# Mutations in an antibody Fv directed at Buchnera protein BU473

Target, the uncharacterized protein BU473 from Buchnera aphidicola subsp. Acyrthosiphon pisum: MTLEKIKKYLISKINIKFIEIYDDSQFHHYSKKGLTHLRIIIISDDFINQTLINRHRIIFSMLSKMIEKKIYSLTLNTYTLNEWKDKKLKKTSNVKCVKKNNIL

Starting Fv, VH and VL: VH: EVQLVQSGAEVKKPGASVKVSCKASGYNFTDSSLHWVRQAPGQGLEWIGGIFFLLDITVYRRKFQGRVTMTADTSTSTVYMELSSLRSEDTAVYYCARWNDRRAFDVWGQGTLVTVSS VL: DVQVTQSPSSLSASVGDRVTITCRSSQSLKGINGKDSLSWYLHKPGKAPQLLIYEASKRASGVPDRFSGSGSGTDFTLTISSLQPEDFATYYCMQGVELPLTFGQGTKVEIK

The predicted pose of the binder on its target:
């Protein structure tokens, strides 16, 4: 499983304006052990009127259906387009739902 | 005025390829994905695939995977769809369409008839 | 994949008639934003398809108010309250909740 496969899957489910996925696993050996630490940034107006917690729950559920290996850390930064434009003026909270052996 | 203008009709033999163009005007070309939909004679509308400019990704319906290629020239605001290994069932009108934030196709090209005959 | 099924496949009606077309999906079309990602299109031979209804019930710009959409979840309806001569065409629903995008089979509306 690759970052591009994750991107395509999310694009198939979410009307995305922008997405970046970072592999924070710091790896020469990450491809042999899989993806363990992901940071995902998504901009989508599908998130309008959705709480940060609900956005995270939905995306986590999507990822759990497609990821075969456990992820130890998942950081999600989700924004509407307006929230992204206002980022310098306001912080958006990150939601991290990761425990060892409970990762997607 | 937002417009999608397609290239003209094509007649092809089985086994050939066809490349249809779709030129966008009147909006920021990369702000929306562009998709291709076809209609064969006597059939309904069928989604072929889409190009997502800012994401630099194309997605194709499985039945077309390996035969279709969608590309863009952002300097001319033009999308191309190339369909190879043509067969008679590929005879159809091919439309490009703009995907909007409300998850619908709000602007359509005029259509391009592709006829595949021996 | 999400399948959508239209009914009827065709119908004959007179000018002034109320026409109803249904669309049923294999799964909920309610997206992340809480809205039903179901759209309706009008298509005439030799013309481009035209968006009539988006988000199940919202009319697209320039669409006459005789066209209305209703329903949610898996069951949707397009209604033409008083059929006009220009309304005979084929109508398609489309789900936009996930790729691949899928259309109903179409409903051909013919004038008697």

Numbering is sequential along each chain. Binder residues carry the label VH or VL, and unlabelled residues belong to the target. All structures and binding changes are computed predictions, and none is measured.

The site runs from a lysine-rich helix (Lys7, Lys8, Ile11, Ser12, Lys13) through a loop (Ile14 to Ile16) into a strand (Lys17 to Ile19). Ile14 forms a hydrophobic patch with Phe47, Ile58 and Met62, bordered by Asp46 and Gln50. In the starting design, CDR-H2 covers Ile11, CDR-H3 lies over Asn15, CDR-L3 meets Ser12 and Lys13, and CDR-L1 reaches the patch.

## Trial 1: VH R103S

Should VH R103S be made, recognition of the target is predicted to deteriorate sharply. In CDR-H3, VH Arg103 hydrogen-bonds to the Lys13 backbone, rests against Asn15 and forms a salt bridge with Asp46. The serine variant cannot be placed reliably on the target, plausibly because a short, neutral side chain cannot span these partners. The starting design remains the running best.

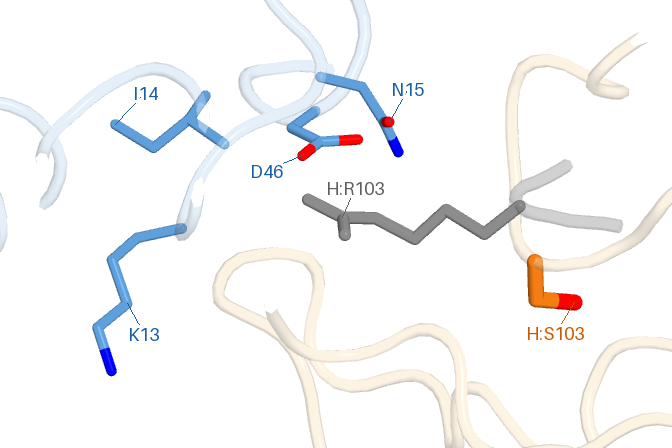
VH R103S is shown with Lys13, Ile14, Asn15 and Asp46, with the old side chain gray, the new one orange and target residues blue. Here and below, any dashes link polar atoms that lie close in one sampled model; the text goes by what most predictions agree on, which may be fewer bonds.

## Trial 2: VL E98T

Regarding the target, the VL E98T variant is predicted to be about as good a binder as the running best. In CDR-L3, VL Glu98 forms a salt bridge with Lys13. Threonine stays against that lysine and hydrogen-bonds to it and to the Ser12 backbone, which may compensate for the lost charge pair. The mutation is not kept.

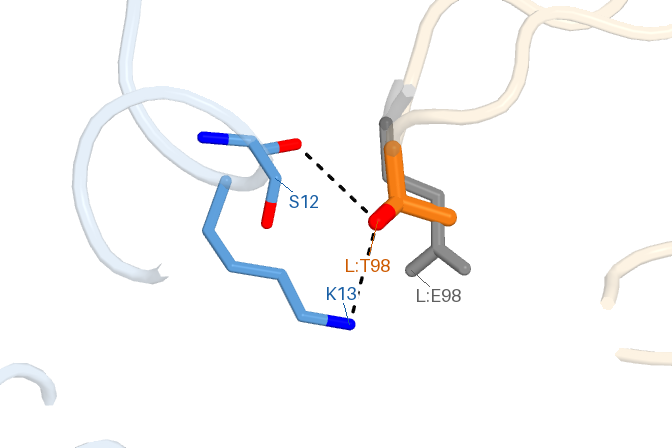
VL E98T is shown with target Ser12 and Lys13.

## Trial 3: VL I32K

Variant VL I32K is annotated as strongly affinity-lowering in the prediction. In CDR-L1, VL Ile32 nestles among Ile14, Asp46, Phe47, Ile58 and Met62, and its backbone hydrogen-bonds to Gln50. With lysine, no dependable binding geometry emerges. The likely cause is the cost of burying a charge in a mostly hydrophobic patch, and isoleucine stays.

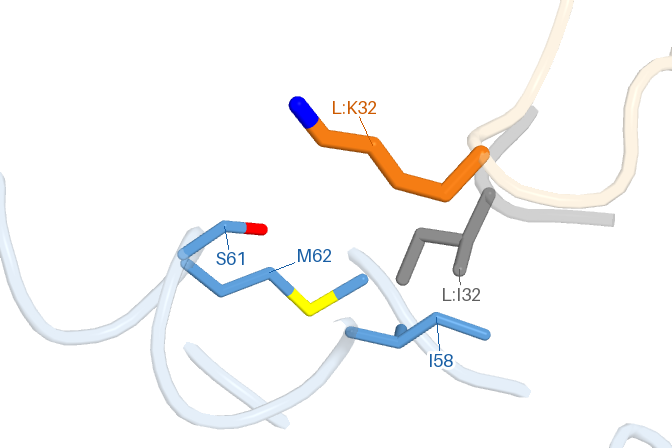
VL I32K is shown with target Ile58, Ser61 and Met62, with the old binder laid onto the new pose.

## Trial 4: VL G31A

Put simply, VL G31A is expected to leave this binder sticking to the target much as before. Neither residue makes a lasting target contact from this CDR-L1 position. Elsewhere, VH contacts with Lys17 appear, while VH Phe52 and VH Ile57 leave Ile11 and VL Ile32 leaves Phe47. These shifts may offset one another, and glycine is retained.

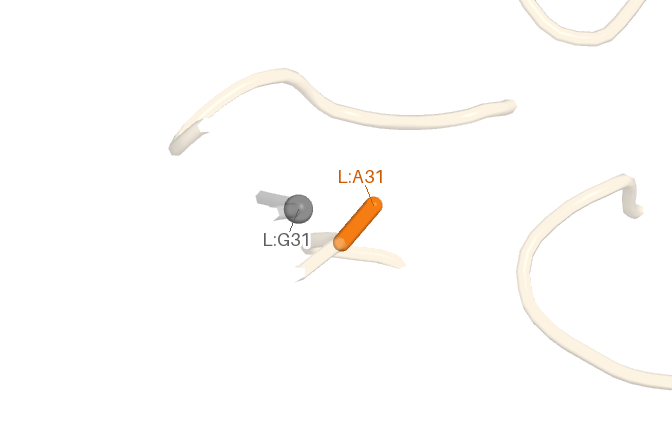
VL G31A is shown with no target residue close enough to draw.

## Trial 5: VH S32H

VH S32H likely makes the binder neither tighter nor looser than the running best, as modelled. This CDR-H1 position does not engage the target consistently with either side chain. VH Phe52 loses Ile11 and VH Arg103 loses its bond to the Lys13 backbone, but an unfavorable approach of VH Asp101 to the like-charged Asp45 also disappears. The mutation is set aside.

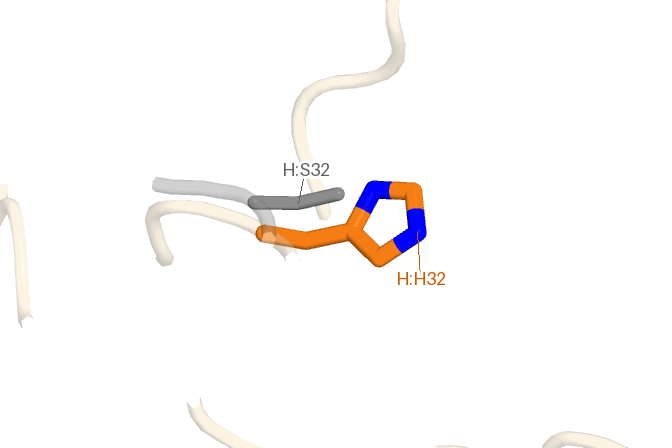
VH S32H is shown with no target residue within drawing range.

## Trial 6: VH L54N

Once VH L54N is made, the binder is predicted to grip the target more tightly than the running best does. Leucine and asparagine both only graze Lys17 from CDR-H2, and the sole other change is that VL Ile32 loses contact with Asp46. A polar amide may suit this peripheral position better, but the contacts do not explain the gain. VH L54N is carried forward.

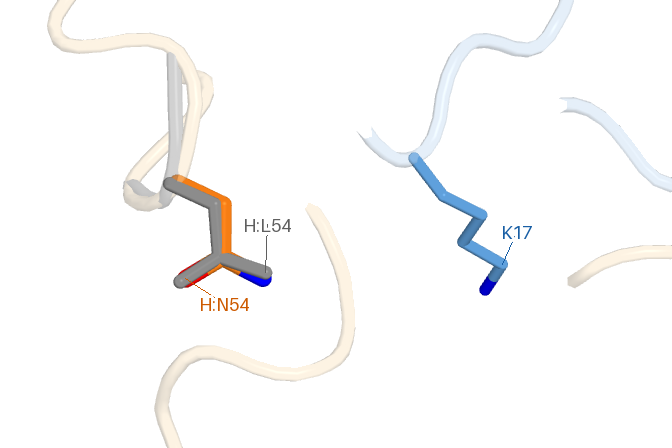
VH L54N is shown with target Lys17.

## Trial 7: VH D101F

Should VH D101F be made, recognition of the target is expected to continue essentially unaltered. In CDR-H3, VH Asp101 forms a salt bridge with Lys17 but also lies near Asp45. Phenylalanine removes attraction and repulsion together, perhaps an even trade, and its backbone hydrogen-bonds to Asn15. VL Ile32 meanwhile gains Asp46 and Ile59 and loses Met62 and its bond to Gln50. Aspartate is retained.

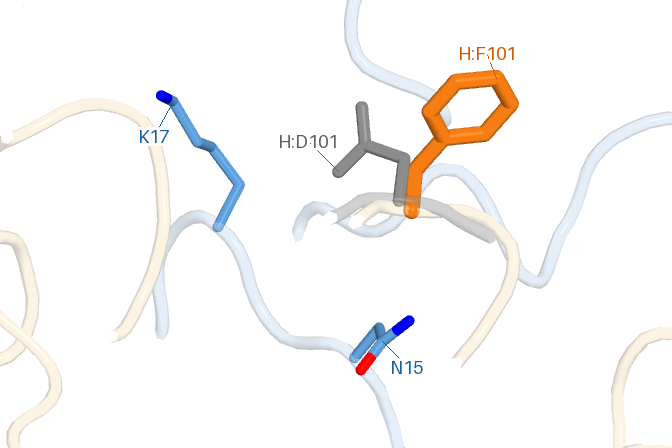
VH D101F is shown with target Asn15 and Lys17.

## Trial 8: VL E98D

Regarding the target, the VL E98D variant is computed to be a far worse binder than the running best. Aspartate keeps the salt bridge with Lys13 and adds a hydrogen bond to Ser12. Elsewhere, VH Ile57 leaves Lys8, VH Arg103 loses its bond to the Lys13 backbone, and VL Ile32 exchanges Met62 for Asp46. Holding the salt bridge with a shorter side chain may pull the interface out of alignment, although the contacts hardly account for so large a loss. Glutamate stays.

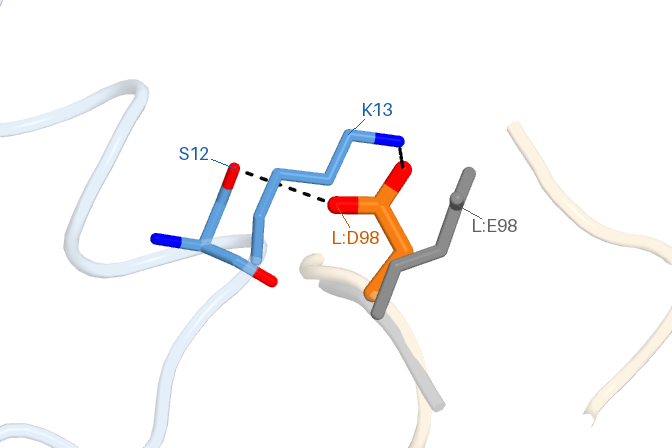
VL E98D is shown with target Ser12 and Lys13.

## Trial 9: VL L99H

Variant VL L99H is annotated as affinity-enhancing in the prediction. In CDR-L3, VL Leu99 lies against Ser12 with a hydrogen bond between their backbones, and histidine here keeps only the packing. VH Val59 now reaches Lys8, and VH Asp101 bonds to Asn15 through its backbone and no longer crowds Asp45. VH Arg103 moves its hydrogen bond from the backbone of Lys13 to that of Ser12 and gives up Asp46. The benefit may come from this wider resettling, and VL L99H is carried forward.

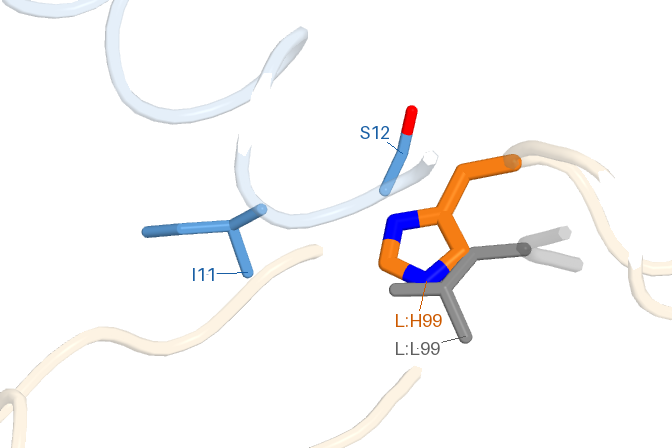
VL L99H is shown with target Ile11 and Ser12.

## Trial 10: VL S37R

Put simply, VL S37R is predicted to make this binder stick to the target more tightly. VL Ser37 in CDR-L1 has no stable partner on the target, whereas arginine reaches Asp46 and forms a salt bridge. Pairing the carboxylate that VH Arg103 has released probably outweighs the loss of the VH Trp99 hydrogen bond to Asn15 and the VL Ile32 contact with Met62. The running best becomes VH L54N + VL L99H + VL S37R.

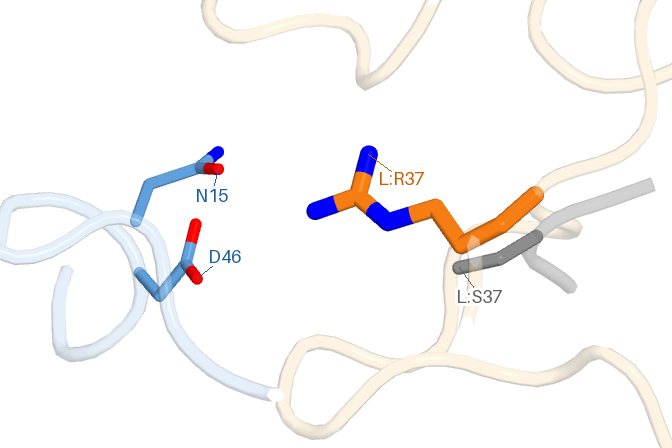
VL S37R is shown with target Asn15 and Asp46.

## Trial 11: VL I32Y

VL I32Y likely gives a looser binder than the running best, as modelled. Tyrosine covers the same patch and also reaches Met62, but the backbone bond to Gln50 is gone. VL Asn33 and VL Arg37 both lose Asp46, and VH Asp101 loses its salt bridge with Lys17, although VH Trp99 regains Asn15. The bulky ring appears to fit at the expense of the surrounding contacts, and the mutation is dropped.

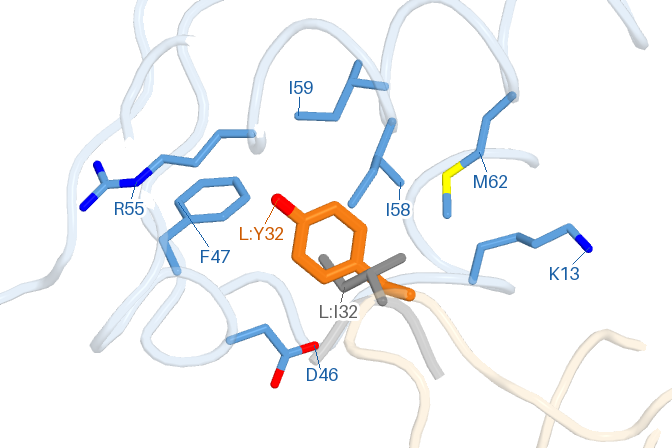
VL I32Y is shown with target residues including Asp46, Phe47, Ile58 and Met62.

## Trial 12: VL H99L

Once VL H99L is made, the binder is expected to grip the target more loosely than the running best does. In the present background, both residues touch Ser12 and form a backbone hydrogen bond to it. The differences lie elsewhere, as VH Ile57 loses Lys7 and VH Arg103 loses Lys13. This reversion agrees with trial 9 and again suggests an indirect effect. Histidine stays.

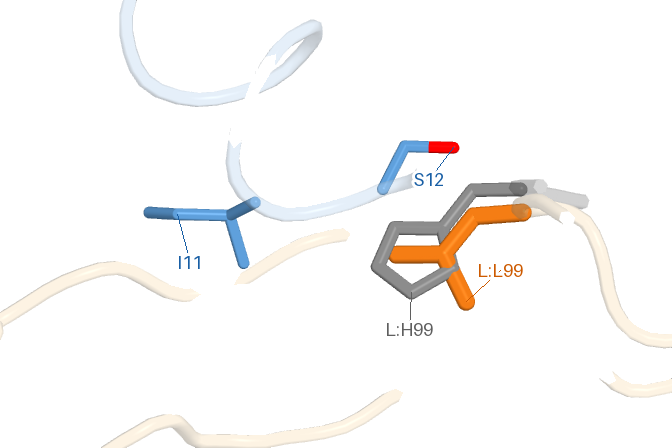
VL H99L is shown with target Ile11 and Ser12.

## Trial 13: VH I57V

Should VH I57V be made, predicted recognition of the target continues much as before. Valine is smaller than isoleucine but still meets Lys7, Lys8 and Ile11 from CDR-H2, so the extra carbon seems dispensable. Lys13 now lies against VL Glu98 instead of VH Arg103. The running best is unchanged.

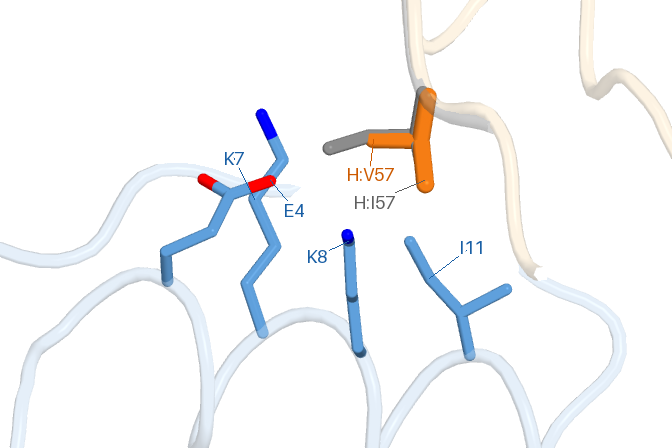
VH I57V is shown with target Glu4, Lys7, Lys8 and Ile11.

## Trial 14: VL I32L

Regarding the target, the VL I32L variant is predicted to be a worse binder than the running best. Like tyrosine, leucine keeps the patch and adds Met62 but lacks the backbone bond to Gln50. Again VL Asn33 loses Asp46, VH Asp101 loses Lys17 and VH Trp99 regains Asn15. Because leucine matches isoleucine in size and is similarly hydrophobic, the result suggests that the β-branched shape matters. Isoleucine is retained.

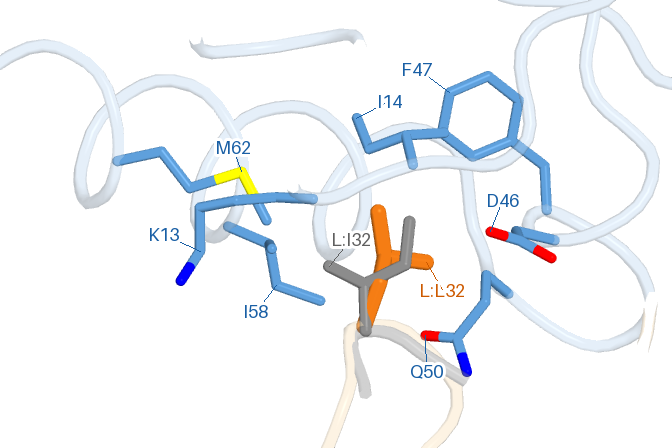
VL I32L is shown with target residues including Ile14, Phe47, Gln50, Ile58 and Met62.

## Trial 15: VH T58Q

Variant VH T58Q is annotated as affinity-preserving in the prediction. Both residues hydrogen-bond to Lys8 through the CDR-H2 backbone, which probably explains why the side chain matters little. VL His99 gains contact with Ile11, while VH Ile57 loses Lys7. The mutation is not carried forward.

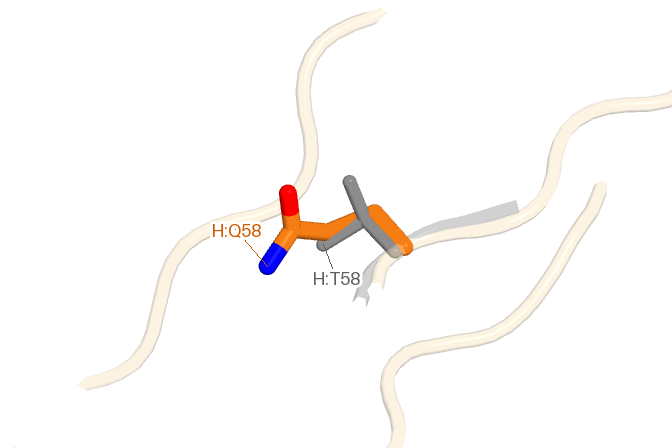
VH T58Q is shown with no target residue near enough to draw.

## Trial 16: VH I57A

Put simply, VH I57A is computed to leave this binder sticking to the target about as well as before. Isoleucine lies along Lys7, Lys8 and Ile11, whereas alanine only brushes Lys7 and Ile11. VH Asp101 also loses Lys17, and VH Arg103 loses Lys13. New contacts may compensate: the VH Leu55 backbone bonds to Lys7, VL Arg37 bonds to the Lys13 backbone, and VL His99 meets Ile11. Isoleucine stays.

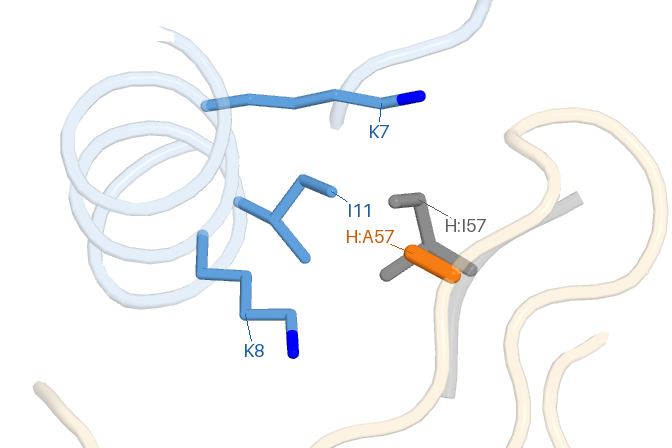
VH I57A is shown with target Lys7, Lys8 and Ile11.

## Trial 17: VL H99I

VL H99I likely makes the binder neither tighter nor looser than the running best, as modelled. Isoleucine preserves both the contact with Ser12 and the backbone hydrogen bond to it. The imidazole ring therefore seems unnecessary, and these local contacts do not explain why leucine fares worse. Histidine is retained.

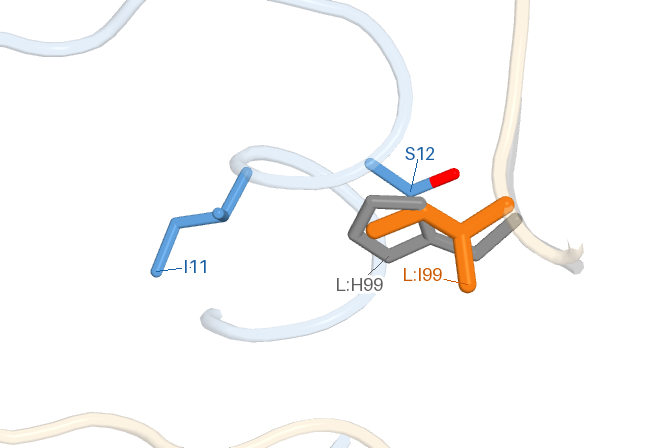
VL H99I is shown with target Ile11 and Ser12.

## VH L54N + VL L99H + VL S37R

The overall best design carries these three mutations and is predicted to bind far better than the starting Fv.

Final sequences: VH: EVQLVQSGAEVKKPGASVKVSCKASGYNFTDSSLHWVRQAPGQGLEWIGGIFFNLDITVYRRKFQGRVTMTADTSTSTVYMELSSLRSEDTAVYYCARWNDRRAFDVWGQGTLVTVSS VL: DVQVTQSPSSLSASVGDRVTITCRSSQSLKGINGKDRLSWYLHKPGKAPQLLIYEASKRASGVPDRFSGSGSGTDFTLTISSLQPEDFATYYCMQGVEHPLTFGQGTKVEIK

Its interface is modelled with confidence, with CDR-H2 along the lysine-rich helix, CDR-H3 and CDR-L3 around the helix end and following loop, and CDR-L1 on the hydrophobic patch.

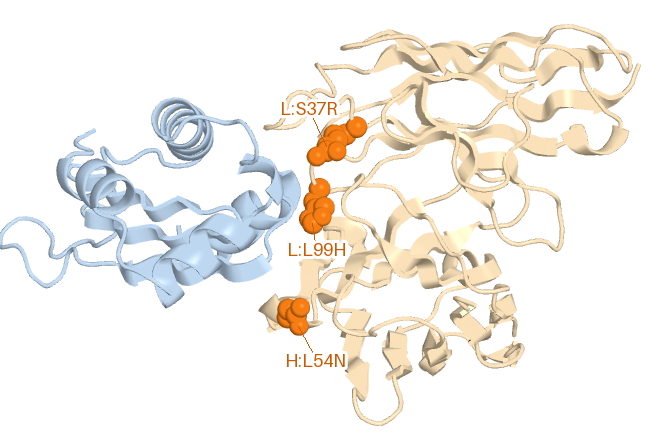
The whole final complex is shown with the target pale blue, the binder pale orange and the side chains that differ from the start as orange spheres.

## What BU473 wants from a binder

The predictions favor two anchors. One is isoleucine at VL 32, seated against Ile14, Phe47 and Ile58. The other is a long, hydrogen-bonding arginine at VH 103, spanning Ser12, Lys13 and Asn15, although serine is the only alternative tried there. They also favor arginine at VL 37 to pair with Asp46, glutamate or threonine at VL 98 to engage Lys13, histidine or isoleucine at VL 99 beside Ser12, and asparagine over leucine at the peripheral VH 54.

VH Phe52 and VH Leu55 give hydrophobic cover to Ile11, but neither is tested by mutation. VH 57 accepts smaller aliphatic residues, and the mutations tried at VH 32, VH 58, VH 101 and VL 31 leave predicted binding about the same.

The largest predicted losses, and so the choices most worth avoiding, come from lysine at VL 32, serine at VH 103 and aspartate at VL 98. Tyrosine or leucine at VL 32 and leucine at VL 99 are also disfavored. At these VL positions, a substitution that conserves charge or hydrophobicity can still weaken predicted binding, so side-chain length and branching deserve equal attention.